# Designing a nanobody against RNA-binding protein 44

The target is the RRM domain of zebrafish (Danio rerio) RNA-binding protein 44.

Target sequence: SLLCITCLPGNITEHEVLLWFEKYNPTNVCISAFSNNTRAAIVYLKSYIDAKAAVEDLNGRSLQGHAVQVVHLSG

Starting nanobody, numbered sequentially along the chain: EVQLQASGGGLVQPGGSLRLSCAASGITLSDYIGSWYRQAPGKQREVVATIYFKDFILYQDSVEGRFTISRDMAKNTVYLQMNSLKPEDTAVYFCNALRIGDTKENYWGQGTQVTVSS

All structures and outcomes described here are computed predictions, not experimental measurements.

## 1. D102E

If D102E is applied to the starting binder, predicted binding goes up. In CDR3, Asp102 forms a salt bridge with target Lys46. Glu102, one methylene longer, packs against target Tyr44 and Lys46, and its backbone hydrogen-bonds to Asn28. The extra reach probably helps. This variant becomes the reference, the best design so far, on which further swaps are made.

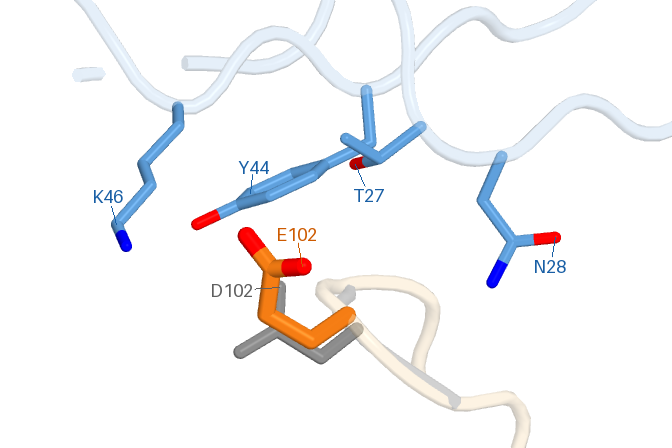
D102E near target Thr27, Asn28, Tyr44 and Lys46, with the old side chain gray, the new one orange and target residues blue. The close-ups each come from a single predicted structure, whose polar contacts are dashed; the discussion ignores those that don't recur across predictions.

## 2. L58Y

For the L58Y variant, binding probably deteriorates sharply. Leu58 in CDR2 packs against target Thr6 and Phe34, whereas tyrosine only grazes Phe34. Binder Thr50 also loses Phe34, suggesting that the rigid ring disturbs the surrounding fit. Leucine stays.

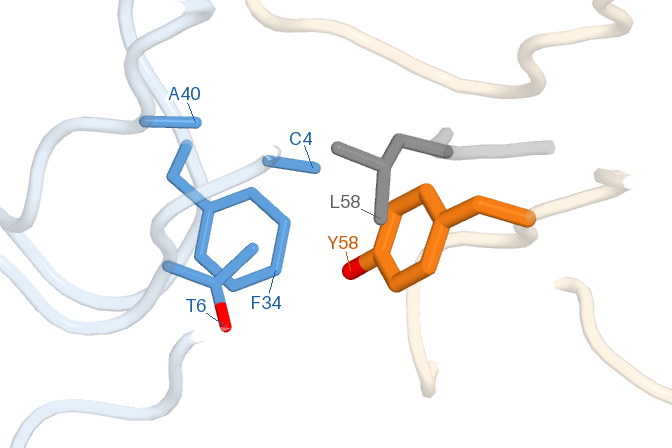
L58Y with target Cys4, Thr6, Phe34 and Ala40.

## 3. F56Y

For the F56Y variant, predicted affinity declines steeply. Phe56 in CDR2 rests on target Cys4 and Leu73, a nonpolar patch on the strands. The added hydroxyl may be hard to accommodate there, although the variant has no reliable pose to show this. Phenylalanine is kept.

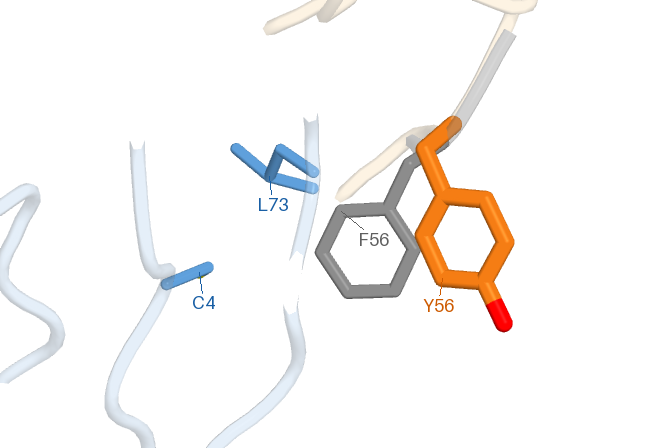
F56Y overlaid on the reference pose, with target Cys4 and Leu73.

## 4. I100Y

Built from the reference, the I100Y variant is predicted to be much the weaker binder. Ile100 in CDR3 nestles among target Leu2, Asn28, Val29 and Ile42. With tyrosine, no dependable complex emerges, plausibly because the ring is too large for this site. The swap is dropped.

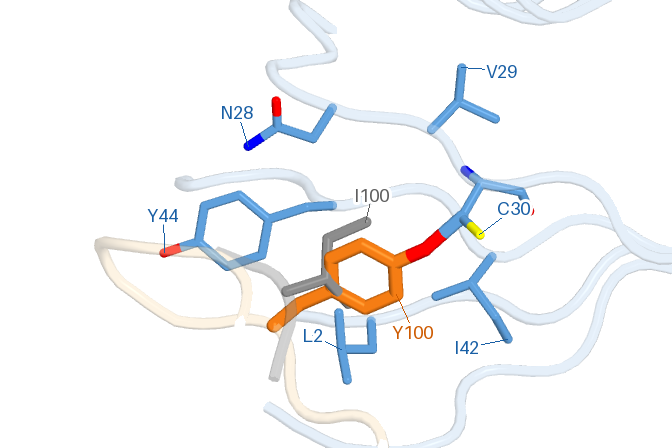
I100Y with target Leu2, Asn28, Val29, Cys30, Ile42 and Tyr44.

## 5. L58T

Due to L58T, the predicted interaction is severely undermined. Threonine is shorter and more polar than leucine, and may fail to span target Thr6 and Phe34. The binder's placement becomes uncertain, so this remains an inference. Leu58 is retained.

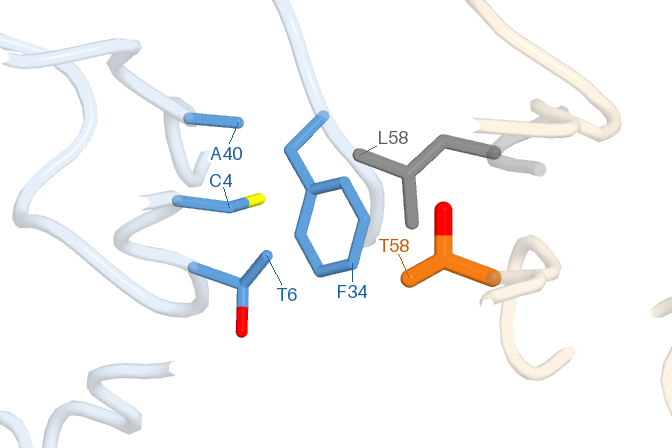
L58T with target Cys4, Thr6, Phe34 and Ala40.

## 6. L58W

Taken alone, L58W is expected to bind far less tightly than the reference. Tryptophan keeps leucine's contact with target Phe34 but loses Thr6. Binder Thr50 and Asp61 also let go of Phe34, so the bulky indole seems to cost its neighbors their contacts. The reference stands.

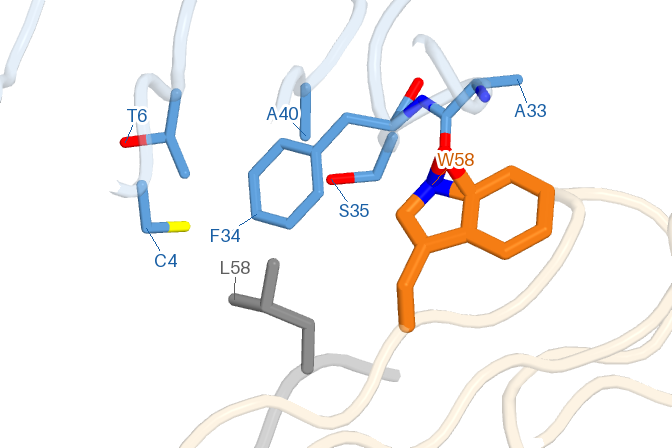
L58W with target Cys4, Thr6, Ala33, Phe34, Ser35 and Ala40.

## 7. K104R

If K104R is applied, predicted binding stays about flat. Lys104 in CDR3 forms a salt bridge with target Glu14, packs on Asn28 and hydrogen-bonds to the Val29 backbone. Arginine keeps the Val29 bond and hydrogen-bonds to Asn28, but lacks the salt bridge. The exchange appears even, and lysine remains.

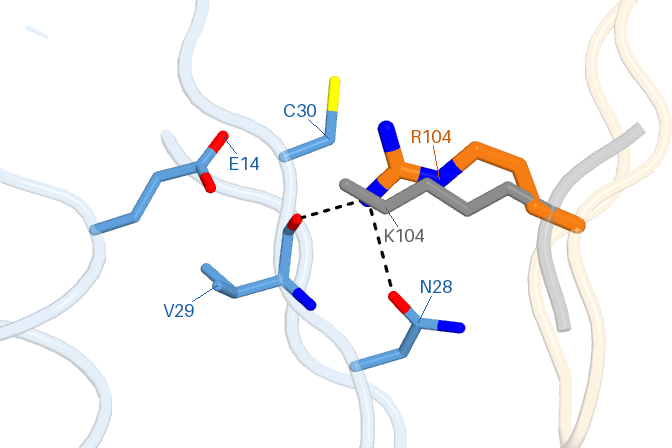
K104R with target Glu14, Asn28, Val29 and Cys30.

## 8. G101T

For the G101T variant, binding probably improves. Gly101 in CDR3 offers only a backbone hydrogen bond to target Asn28. Threonine preserves it and adds packing against target Tyr44, and its branched side chain may also steady the loop. This variant becomes the reference.

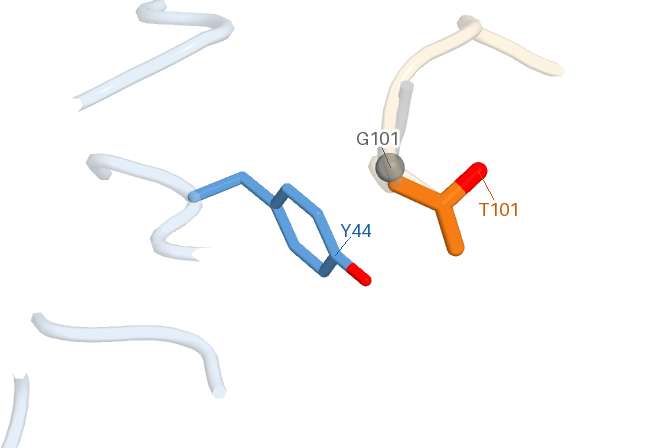
G101T beside target Tyr44.

## 9. F53Y

For the F53Y variant, computed affinity holds roughly steady. Either ring at this CDR2 position packs against target Leu2 and Ser74. The hydroxyl evidently finds room, but adds no new contact. Phe53 stays.

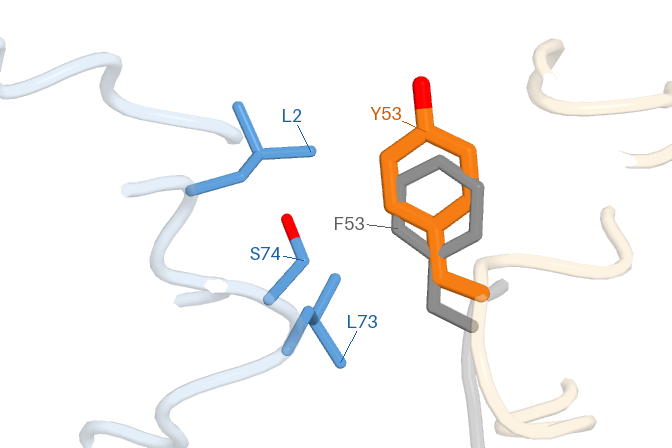
F53Y with target Leu2, Leu73 and Ser74.

## 10. I100L

Built from the reference, the I100L variant is predicted to be the stronger binder. Here isoleucine contacts target Leu2, Asn28 and Ile42, while leucine reaches Val29 as well. Moving the branch one carbon outward seems to improve the fit at the same volume, even though binder Lys104 loses its contacts with Asn28 and Val29. Leu100 joins Thr101 and Glu102 in the new reference.

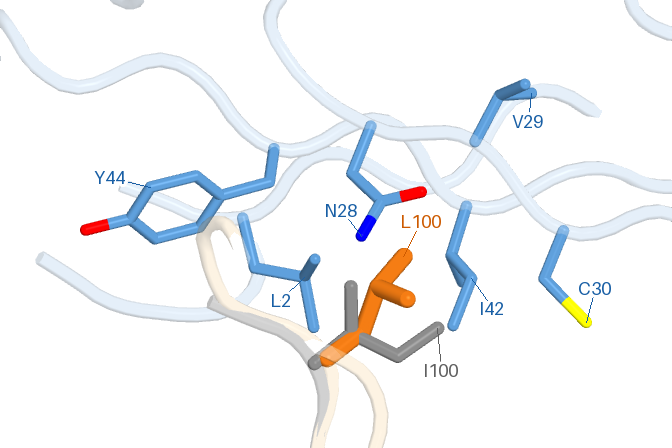
I100L with target Leu2, Asn28, Val29, Cys30, Ile42 and Tyr44.

## 11. I33E

Due to I33E, the modelled interaction is badly undermined. Ile33 in CDR1 packs against target Ile42, which glutamate hardly reaches. A carboxylate beside this nonpolar surface probably sheds water without finding a compensating partner. Isoleucine is kept.

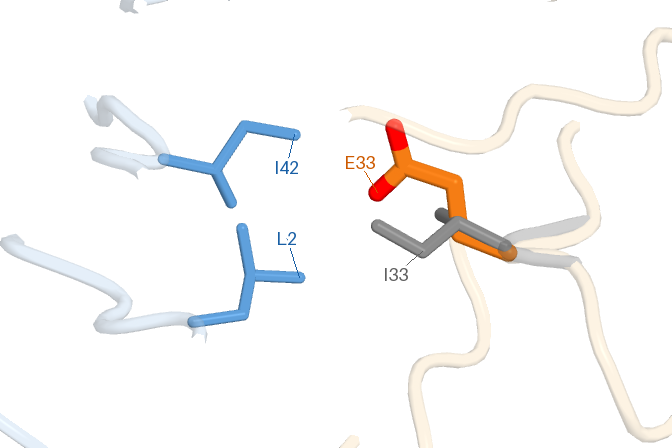
I33E with target Leu2 and Ile42.

## 12. L58F

Taken alone, L58F is expected to bind far less tightly than the reference. Phenylalanine contacts target Phe34 but gives up Thr6, and binder Thr50 and Asp61 lose Phe34, as with tryptophan. All three aromatic replacements miss Thr6, suggesting that leucine's shape matters beyond its hydrophobicity. Leucine stays.

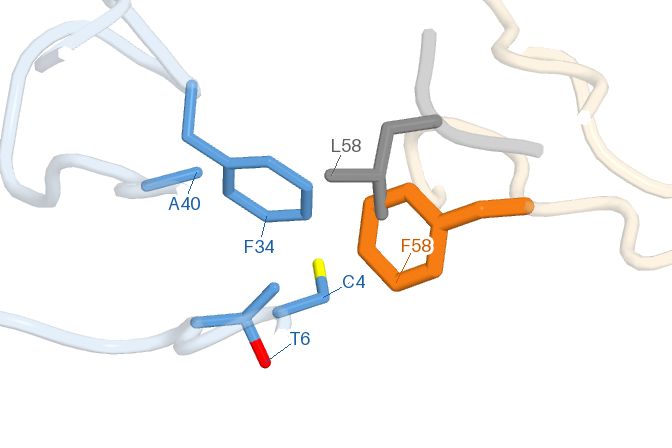
L58F with target Cys4, Thr6, Phe34 and Ala40.

## 13. L100N

If L100N is applied, predicted binding drops steeply. Asparagine is close to leucine in shape, but would bring a polar amide to the site lined by target Leu2, Asn28, Val29 and Ile42. No trustworthy pose results, which is consistent with a need for nonpolar character. Leu100 remains.

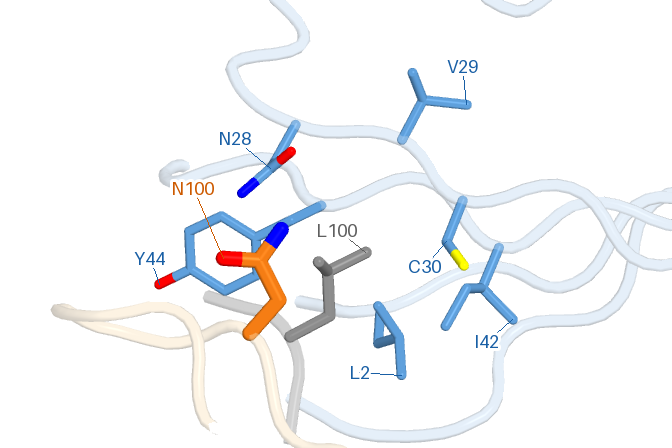
L100N overlaid on the reference pose, with target Leu2, Asn28, Val29, Cys30, Ile42 and Tyr44.

## 14. T50L

For the T50L variant, binding probably deteriorates. Thr50 in CDR2 packs against target Phe34, while leucine merely brushes Ile42. Binder Tyr37 gains a hydrogen bond to target Ser32, but binder Tyr52 loses Ile42 and Phe53 loses Leu2 and Ser74. The larger side chain appears to shift the interface, and the swap is dropped.

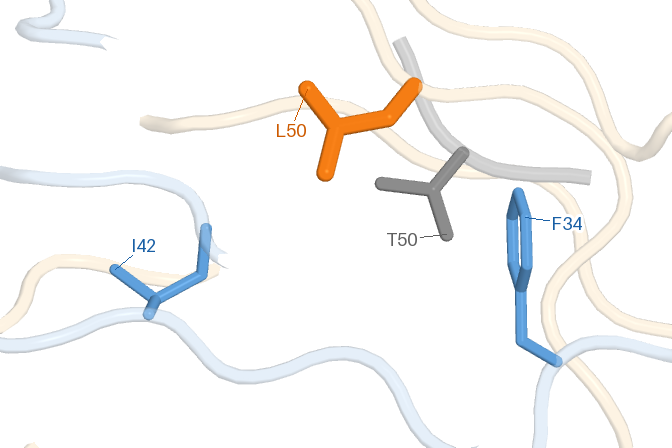
T50L with target Phe34 and Ile42.

## 15. T50D

For the T50D variant, predicted affinity declines sharply. Aspartate abandons threonine's packing on target Phe34 and only skims Ser32. An unpaired charge within the interface likely compounds the loss. Threonine is retained.

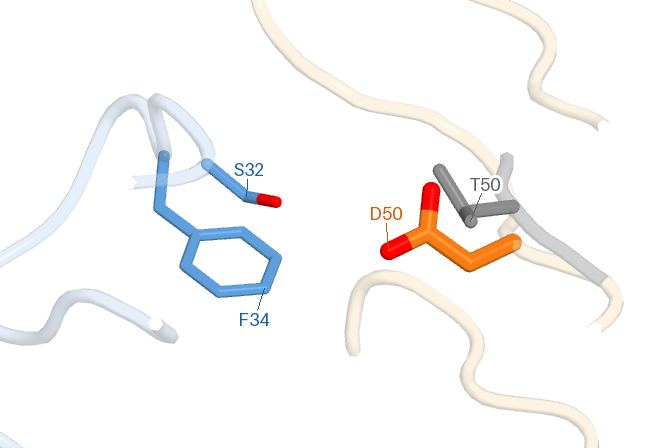
T50D with target Ser32 and Phe34.

## 16. F53W

Built from the reference, the F53W variant is predicted to be much the weaker binder. Phe53 packs against target Leu2, Leu73 and Ser74, whereas tryptophan loses Leu2 and only grazes the others. Binder Thr50, Tyr52 and Leu58 also lose contacts, so the larger ring may displace CDR2. Phenylalanine stays.

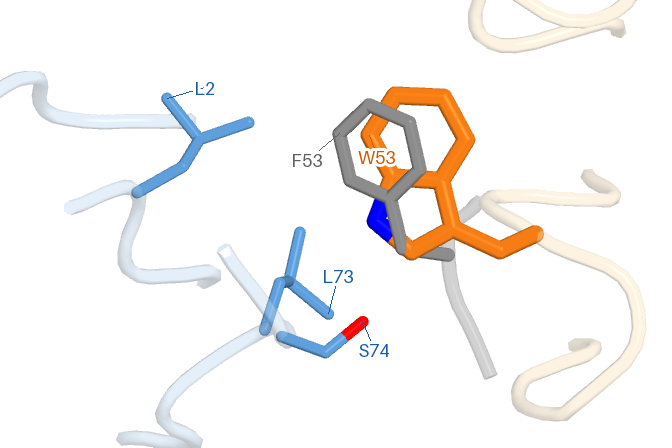
F53W with target Leu2, Leu73 and Ser74.

## 17. I33N

With I33N, the predicted interaction is essentially undisturbed. Asparagine trades isoleucine's packing on target Ile42 for glancing contact with Leu2 and Ile42. Elsewhere, binder Leu98 gains packing on target Cys30, which may compensate. Since a neutral amide is tolerated, glutamate's penalty probably stems from its charge or length. Ile33 remains.

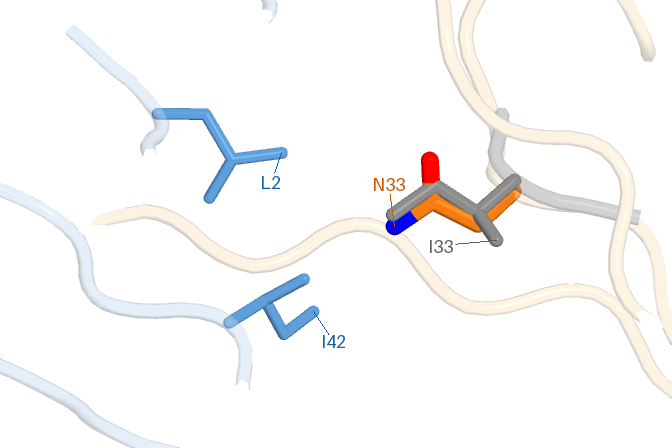
I33N with target Leu2 and Ile42.

## 18. T50A

Taken alone, T50A is expected to bind less tightly than the reference. Alanine makes no lasting target contact, and binder Asp61 loses its backbone hydrogen bond to target Phe34. Smaller, larger and charged replacements all forfeit Thr50's packing on Phe34, suggesting that threonine fits this space closely. It is kept.

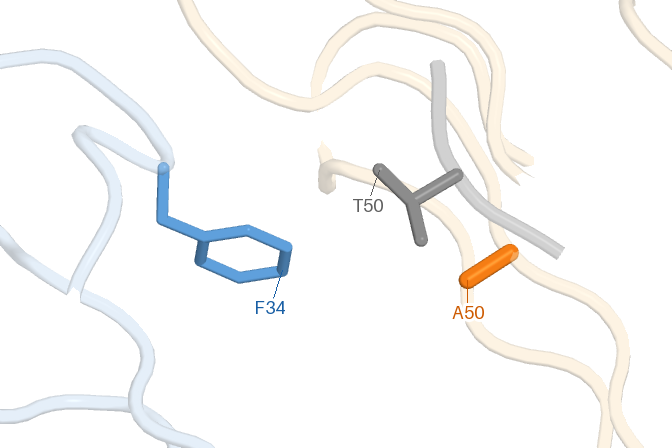
T50A beside target Phe34.

## 19. K54H

If K54H is applied, predicted binding stays about flat. Lys54 in CDR2 lightly touches target His72 and Leu73, and histidine is similarly loose against Ser74. Neither appears to contribute much, and the reference is unchanged.

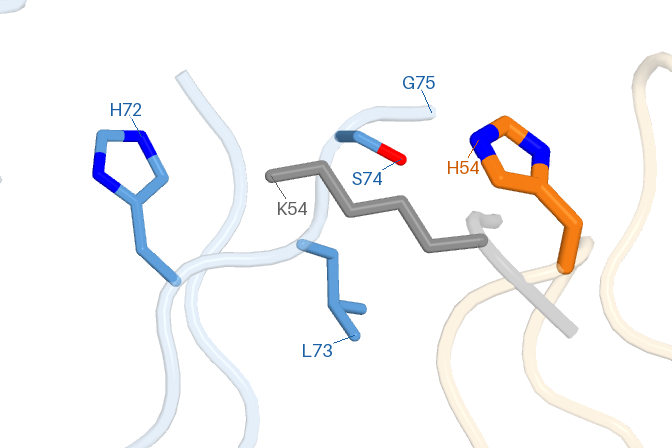
K54H with target His72, Leu73, Ser74 and Gly75.

## The resulting design

The best design is variant 10, carrying I100L+G101T+D102E. It is predicted to bind far better than the starting nanobody, and its interface is modelled with confidence.

Final sequence: EVQLQASGGGLVQPGGSLRLSCAASGITLSDYIGSWYRQAPGKQREVVATIYFKDFILYQDSVEGRFTISRDMAKNTVYLQMNSLKPEDTAVYFCNALRLTETKENYWGQGTQVTVSS

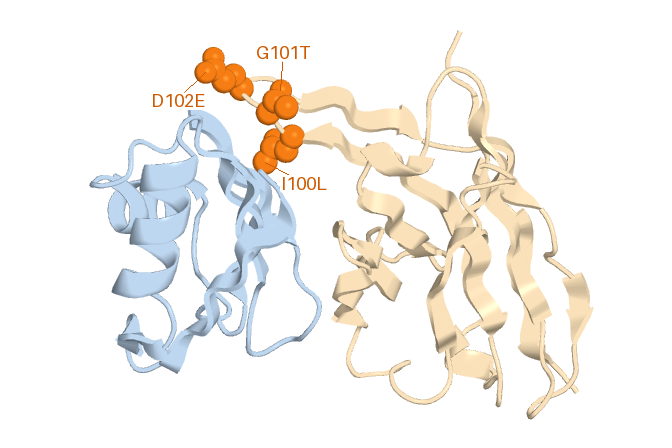
The final complex, with the target pale blue, the binder pale orange and the side chains that differ from the start as orange spheres.

## What the predictions favor

The target mainly wants closely fitted, nonpolar packing across its strands. In CDR3, the predictions favor leucine at position 100, against target Leu2, Asn28, Val29 and Ile42. Thr101 and Glu102 add packing on target Tyr44 while their backbones hydrogen-bond to Asn28, and in the final model Glu102 also forms a salt bridge with target Lys46.

In CDR2, they favor plain phenylalanine at 56 over target Cys4 and Leu73, a patch shared with binder Tyr52, and phenylalanine or tyrosine at 53 against target Leu2 and Ser74. Target Phe34 is held by the binder's compact Thr50 and by Leu58, which also reaches target Thr6, with support from framework Val47 and Asp61.

There is latitude at binder positions 33 (isoleucine or asparagine), 54 (lysine or histidine) and 104 (lysine or arginine). The predictions argue against acidic residues at 33 and 50, leucine or alanine at 50, tryptophan at 53, tyrosine at 56, aromatic rings or threonine at 58, and tyrosine or asparagine at 100.